# Nanobody variants against 8-oxo-dGTP diphosphatase

The target is 8-oxo-dGTP diphosphatase from the Terrabacteria group.

Target sequence: MTEENYAPGQVDVVGAVILANGRVLAARRGASMSLAGYWEFPGGKIELDEDPQAALRREVLEELGCEIEVGPRIETTRHEYSFGTVMFTSFWATIDDGEPIASEHSELRWCTPNELSDLRWAPADLPTVERVRTLLETNST

Starting nanobody, numbered sequentially: QVQLVESGGGLVQVGGSLRLSCVVSGSVSNIIQMGWYRQAPGKRREMVADILPEDWTKYAGSVKGRFTISRDNAKKTSYLQMNNVKPEDTGVYYCRLYYGGEYWGQGTQVTVSS

Co-folded model of the target and the binder:
Amino acid sequence: MTEENYAPGQVDVVGAVILANGRVLAARRGASMSLAGYWEFPGGKIELDEDPQAALRREVLEELGCEIEVGPRIETTRHEYSFGTVMFTSFWATIDDGEPIASEHSELRWCTPNELSDLRWAPADLPTVERVRTLLETNST
Amino acid sequence: QVQLVESGGGLVQVGGSLRLSCVVSGSVSNIIQMGWYRQAPGKRREMVADILPEDWTKYAGSVKGRFTISRDNAKKTSYLQMNNVKPEDTGVYYCRLYYGGEYWGQGTQVTVSS
Repeated sequence: MTEENYAPGQVDVVGAVILANGRVLAARRGASMSLAGYWEFPGGKIELDEDPQAALRREVLEELGCEIEVGPRIETTRHEYSFGTVMFTSFWATIDDGEPIASEHSELRWCTPNELSDLRWAPADLPTVERVRTLLETNST
Repeated sequence: QVQLVESGGGLVQVGGSLRLSCVVSGSVSNIIQMGWYRQAPGKRREMVADILPEDWTKYAGSVKGRFTISRDNAKKTSYLQMNNVKPEDTGVYYCRLYYGGEYWGQGTQVTVSS
């Protein structure tokens, strides 16, 4: 096993861009969380020997109490924090069962693409926010 | 204005096939999410199929394996191929556009007869 597989200070995180009726779900980090008050796509760390899609389904069930179907990967991005590197992989998702209910998040919001820019996003999520806005944006002429 | 026009509905025998079309007109250039819904008399409108970003398709359980949603971006058109139709597929079929707002077509009648 090369050191590249276990690079110190690197964590692999998945996030769900949950789409319903042309809107995506944003979650506001709660007071007990790091970056409290910042918005994020729901998700979390991938555990040892866990597939990214399985991690995402588990995290969304734990955090929001709903079952999702995980769709195509949107992108993987790298963000440097003072204490390490986050590799953030985002996926499209839809709700198969249940309604999202915040457990640790302070607020959930269904956003149109235009409304996404109104939120203060966690830095690691920003590149994905811009990608999603571009993919969902309509042009008027 | 943005408008959705369905076509291809009609009478079809049990076990037969029918192809519905939905054309989007107006100032829309990046159509990445469309869907088909249906409504039987006296029932609520229900989702039949969606085509989502990255051409990800989803289906209601009752139609999975029999219906196929597809799209032609150059023609701004969504299709619903209905195979092996059943009496419970009878209803008005509506095209729906998701993005920047919610848009519906006026519907096309599908009637399955034995």

All structures and binding effects are predictions from computer-modelled interfaces, not measurements.

## 1. L52I and P53L

In the binder's CDR2, L52 grazes target L19 and T94, while P53 rests against L19 and W92. Given both replacements, the binder is predicted to bind worse. I52 remains marginal, L53 trades L19 for L136, and binder W56 loses target E69 and V70. The loop may shift, though neither replacement is isolated.

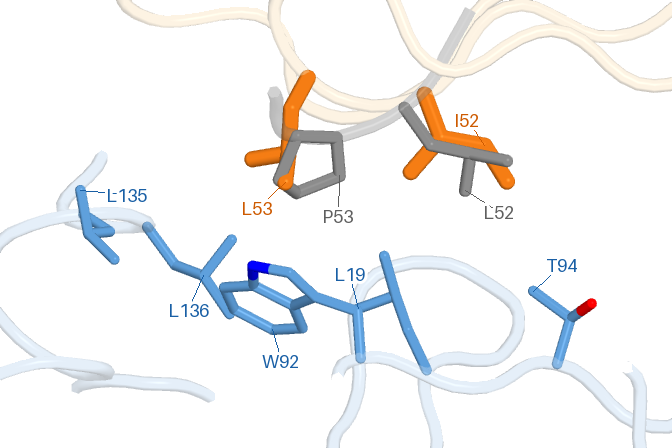
L52I and P53L near target L19, W92 and L136, with old side chains gray, new ones orange and target residues blue. Here and below, any dashes link polar atoms that lie close in one sampled model; the text goes by what most predictions agree on, which may be fewer bonds.

## 2. P53L and W56L

Binder P53 contacts target L19 and W92, and W56 lies across strand residues E69–P72 and W92–T94. The pair is a probable large impairment. No reliable binding mode emerges. Leucine plausibly cannot cover the indole's broad footprint, but P53L may contribute.

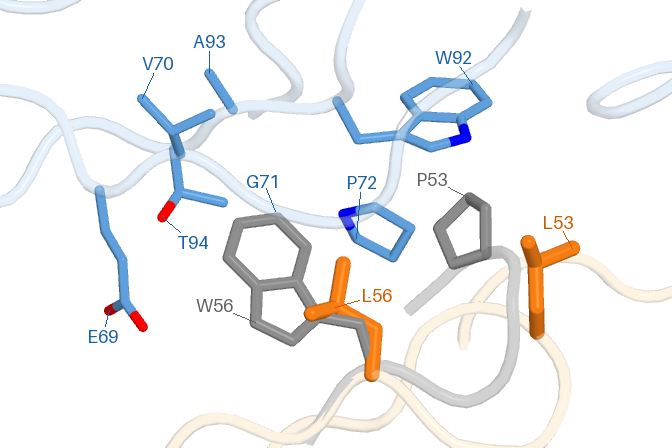
P53L and W56L overlaid on the parent's pose, near target E69–P72 and W92–T94.

## 3. Q33E

Binder Q33, in CDR1, leans on target L19. After Q33E, predicted affinity is about the same, and the parent stays. E33 keeps that contact, consistent with its similar shape. A salt bridge appears between binder E54 and target R131, without evident benefit.

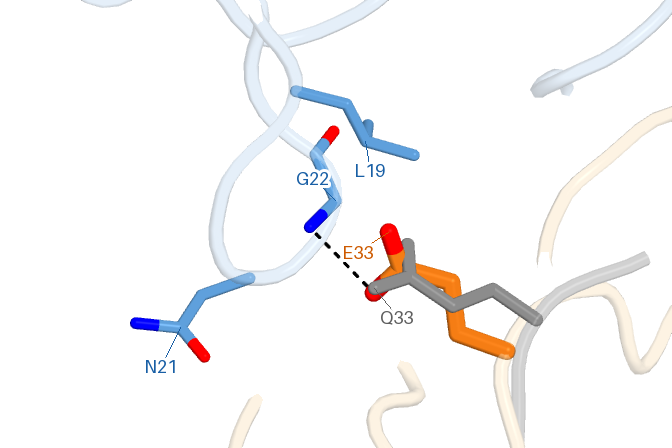
Q33E beside target L19, N21 and G22.

## 4. Q33E and Y98I

Binder Q33 touches target L19, and Y98 in CDR3 meets loop residue N21. The predicted verdict is favorable, and this variant becomes the parent. I98 retains N21, while E33 hydrogen-bonds to the target's G22 backbone. Binder E54 pairs with R131, and Y99 reaches S140. Since Q33E alone is neutral, Y98I appears to make the difference, perhaps by letting E33 settle against the loop.

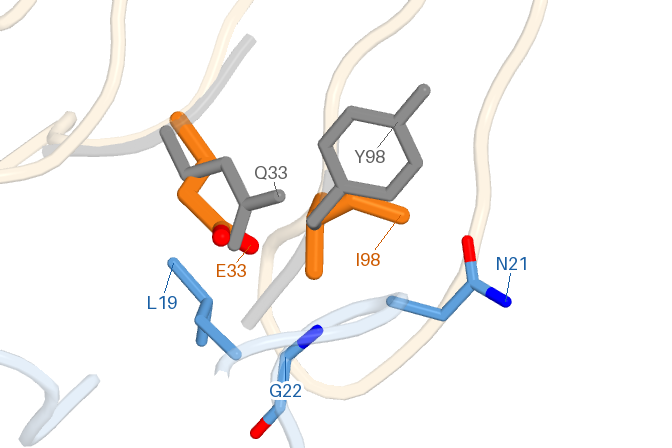
Q33E and Y98I beside target L19, N21 and G22.

## 5. L52E and E102G

Binder L52 brushes target L19 and T94, and E102 in CDR3 only skims N21. For binding, the pair is predicted to be very harmful. The complex cannot be modelled with confidence. A charge beside hydrophobic L19 could be costly, as could added flexibility in CDR3.

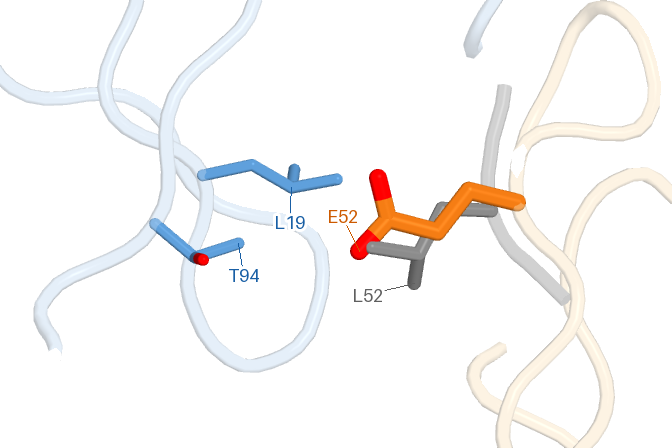
L52E overlaid on the parent's pose, near target L19 and T94.

## 6. I32F and E54R

Binder I32, in CDR1, lightly touches target helix residues L135 and L136. E54, in CDR2, contacts P72 and forms a salt bridge with R131. The prediction is sharply reduced binding. F32 only grazes L135, and R54 keeps P72 but brings positive charge close to R131. Repulsion is a likely cause, although the bulkier F32 may share responsibility.

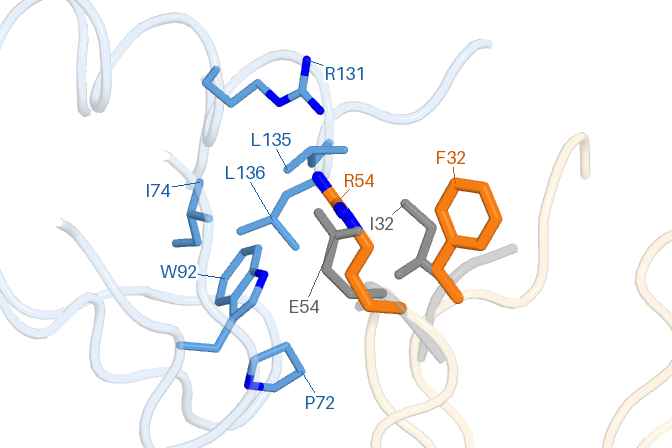
I32F and E54R near target P72, R131, L135 and L136.

## 7. R96E and Y99D

In CDR3, binder R96 hydrogen-bonds to target N21, and Y99 lies against T138 and S140 in the C-terminal loop. With these replacements, the binder is expected to bind worse. Neither new residue holds a stable contact, and the E54–R131 bridge disappears. Losing the N21 bond or adding negative charge against an acidic target may outweigh new CDR1 contacts with G22 and E137.

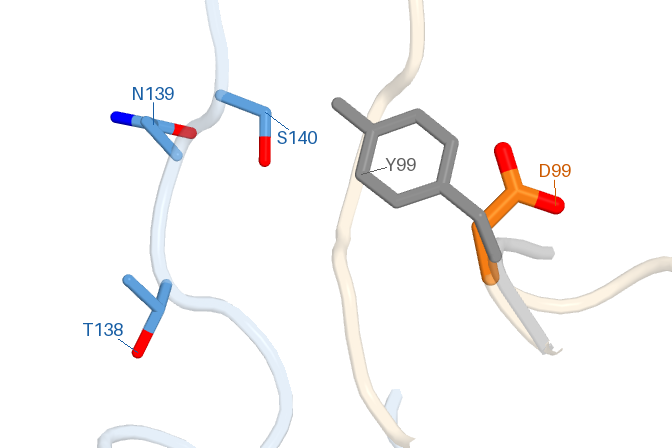
Y99D near target T138, N139 and S140.

## 8. L52G and K58R

Binder L52 sits at the edge of target L19 and T94. K58, also in CDR2, forms a salt bridge with E69 and a hydrogen bond with T94. The combination is a probable severe impairment. No dependable complex results. Glycine may loosen the loop, or arginine may misfit the lysine site despite keeping its charge.

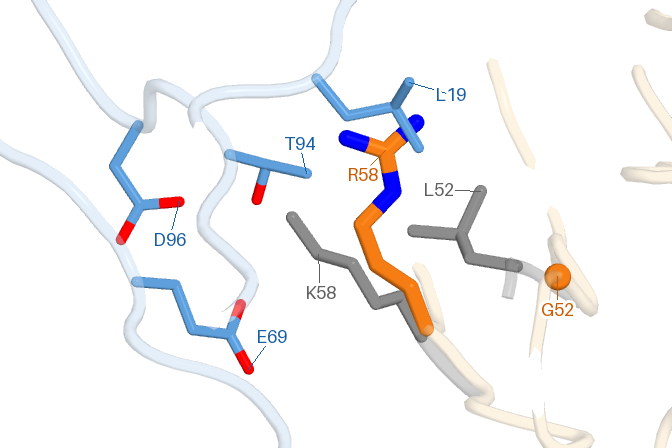
L52G and K58R overlaid on the parent's pose, near target L19, E69 and T94.

## 9. E54M

Binder E54 touches target P72 and pairs with R131. After E54M, computed affinity is essentially unchanged, so E54 is kept. M54 nestles against P72, W92 and L135, suggesting that nonpolar contact can compensate for the salt bridge.

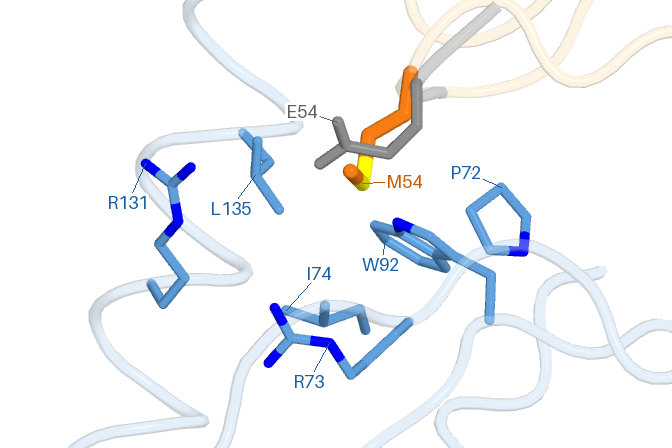
E54M among target P72, W92, R131 and L135.

## 10. E33R and K58Y

Binder E33 accepts a hydrogen bond from the target's G22 backbone, and K58 engages E69 and T94. The predicted verdict is strongly unfavorable. The binder's placement becomes uncertain. Arginine cannot stand in as an acceptor and tyrosine cannot form the salt bridge, so either could be responsible.

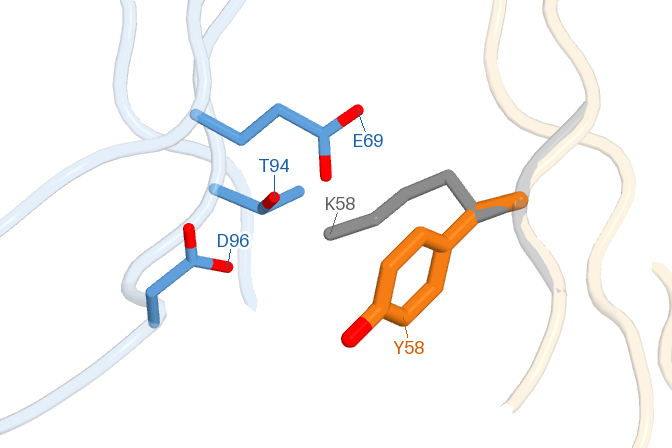
K58Y overlaid on the parent's pose, near target E69, T94 and D96.

## 11. P53V

Binder P53 sits against target L19 and W92. For binding, P53V is predicted to be inconsequential, and proline stays. V53 contacts W92 and L136, while the E33–G22 bond is lost. A compact nonpolar side chain seems sufficient for this hydrophobic patch.

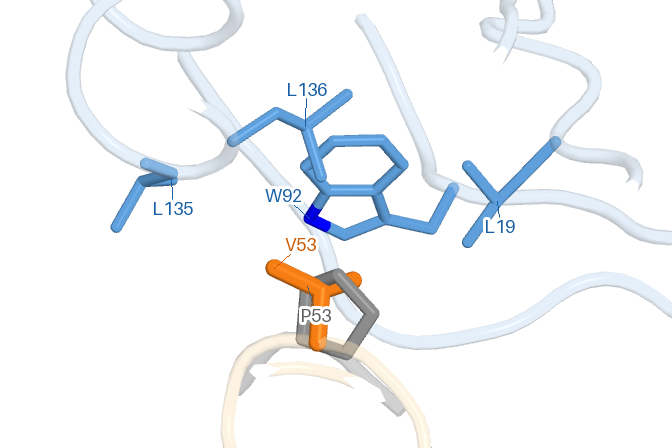
P53V among target L19, W92, L135 and L136.

## 12. K58Y

Binder K58 links to target E69 and T94. The prediction for tyrosine here is greatly reduced binding. No trustworthy arrangement is found, probably because a bulky neutral ring cannot reproduce lysine's polar contacts. This replacement alone could account for variant 10, leaving the effect of E33R unresolved.

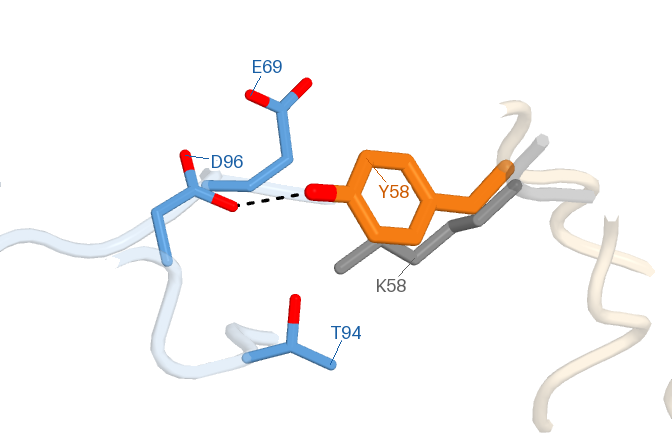
K58Y near target E69, T94 and D96.

## 13. S29A and N30L

In CDR1, binder S29 lightly contacts target N139, and N30 hydrogen-bonds to the E137 backbone. Given both replacements, the binder is predicted to bind less well. A29 meets N139 and L30 meets T138, while binder Y99 loses S140. Nonpolar contact may be a poor exchange for hydrogen bonding to this exposed loop.

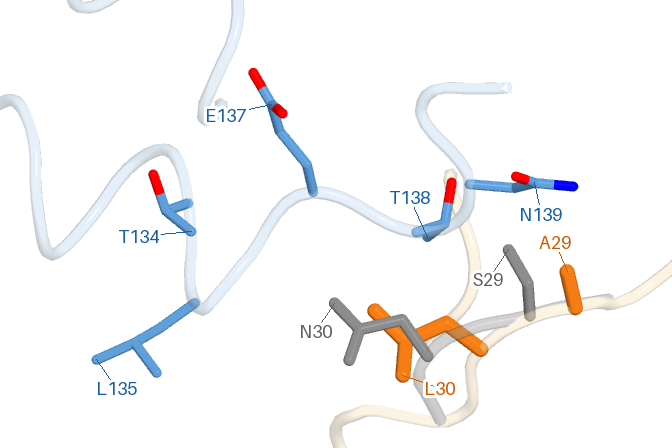
S29A and N30L beside target E137, T138 and N139.

## 14. P53T

Binder P53 adjoins target L19 and W92. P53T is a probable major impairment. T53 retains only W92, and the E33–G22 and Y99–S140 contacts vanish. Because similarly shaped valine is tolerated, the likely problem is a hydroxyl in hydrophobic surroundings.

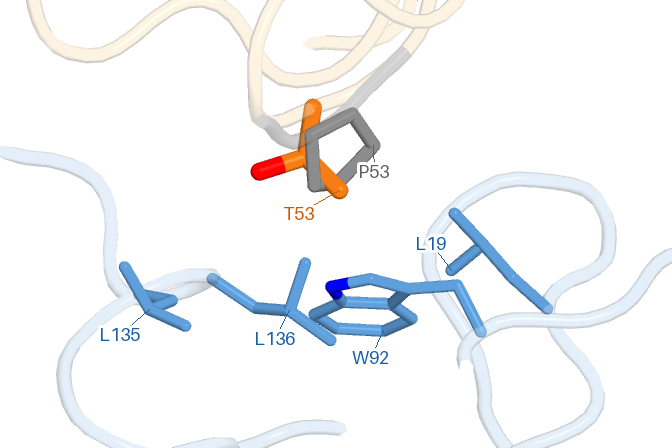
P53T among target L19, W92, L135 and L136.

## 15. Y99T

Binder Y99 rests on target T138 and S140. After Y99T, predicted affinity is higher, and this variant becomes the parent. T99 makes no persistent contact, but binder N30 gains E137 and a hydrogen bond to the L136 backbone, and I32 reaches L19. The benefit seems indirect: removing the ring may let CDR1 seat more closely.

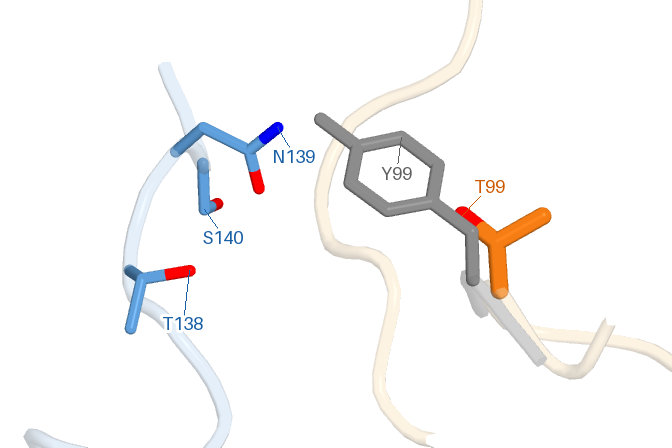
Y99T near target T138, N139 and S140.

## 16. P53W

Binder P53 now fits among target L19, W92 and L136. For P53W, the predicted verdict is highly unfavorable. Modelling yields no convincing complex. Tryptophan is probably too large for a space that accommodates proline or valine.

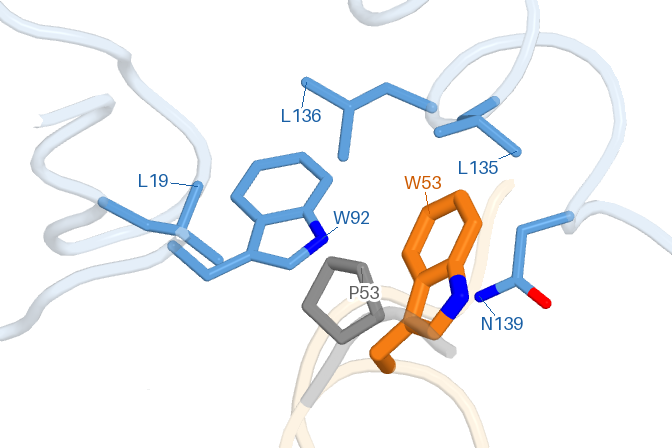
P53W among target L19, W92, L135 and L136.

## 17. P53R and E54D

Binder P53 contacts target L19, W92 and L136. E54 hydrogen-bonds to W92, pairs with R131 and touches L135. For binding, these replacements are predicted to be severely harmful. The binding mode is unresolved. A long, charged arginine likely suits the hydrophobic patch poorly, and the shorter aspartate may miss its partners, but their effects cannot be separated.

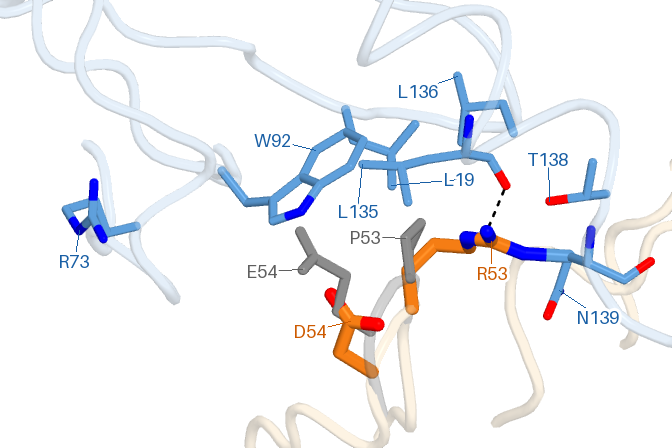
P53R and E54D near target L19, W92, L135 and L136.

## Final design and target preferences

The best design is variant 15, carrying Q33E, Y98I and Y99T. It is predicted to bind far better than the starting nanobody, with a confidently modelled interface.

Final sequence: QVQLVESGGGLVQVGGSLRLSCVVSGSVSNIIEMGWYRQAPGKRREMVADILPEDWTKYAGSVKGRFTISRDNAKKTSYLQMNNVKPEDTGVYYCRLITGGEYWGQGTQVTVSS

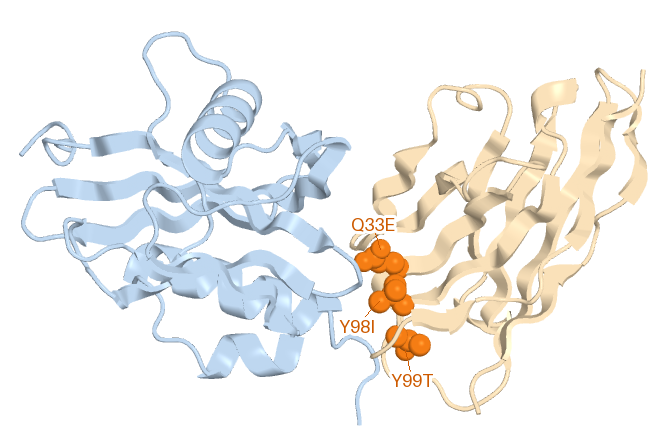
The final complex, with the target pale blue, the binder pale orange and side chains that differ from the start as orange spheres.

The predictions favor a CDR2 with a broad aromatic, W56, across the target strands, and K58 engaging target E69 and T94. Binder position 53 prefers a small nonpolar residue, proline or valine, against target L19, W92 and L136. Position 54 accepts glutamate facing R131 or methionine against the neighboring hydrophobic surface. Leucine remains the best-supported choice at 52, although it is only replaced in combinations.

In CDR1, the modelled interface relies on hydrogen bonds from N30 and E33 to the target backbone, with I32 against L19 and L136. In CDR3, the predictions favor keeping R96 for its bond to target N21 and using the smaller isoleucine and threonine at 98 and 99 in place of tyrosines.

The clearest choices to avoid are threonine or tryptophan at binder position 53 and tyrosine at 58. Paired replacements also argue, less firmly, against shrinking W56, placing positive charge near target R131, making CDR3 more acidic, or making binder positions 29 and 30 nonpolar.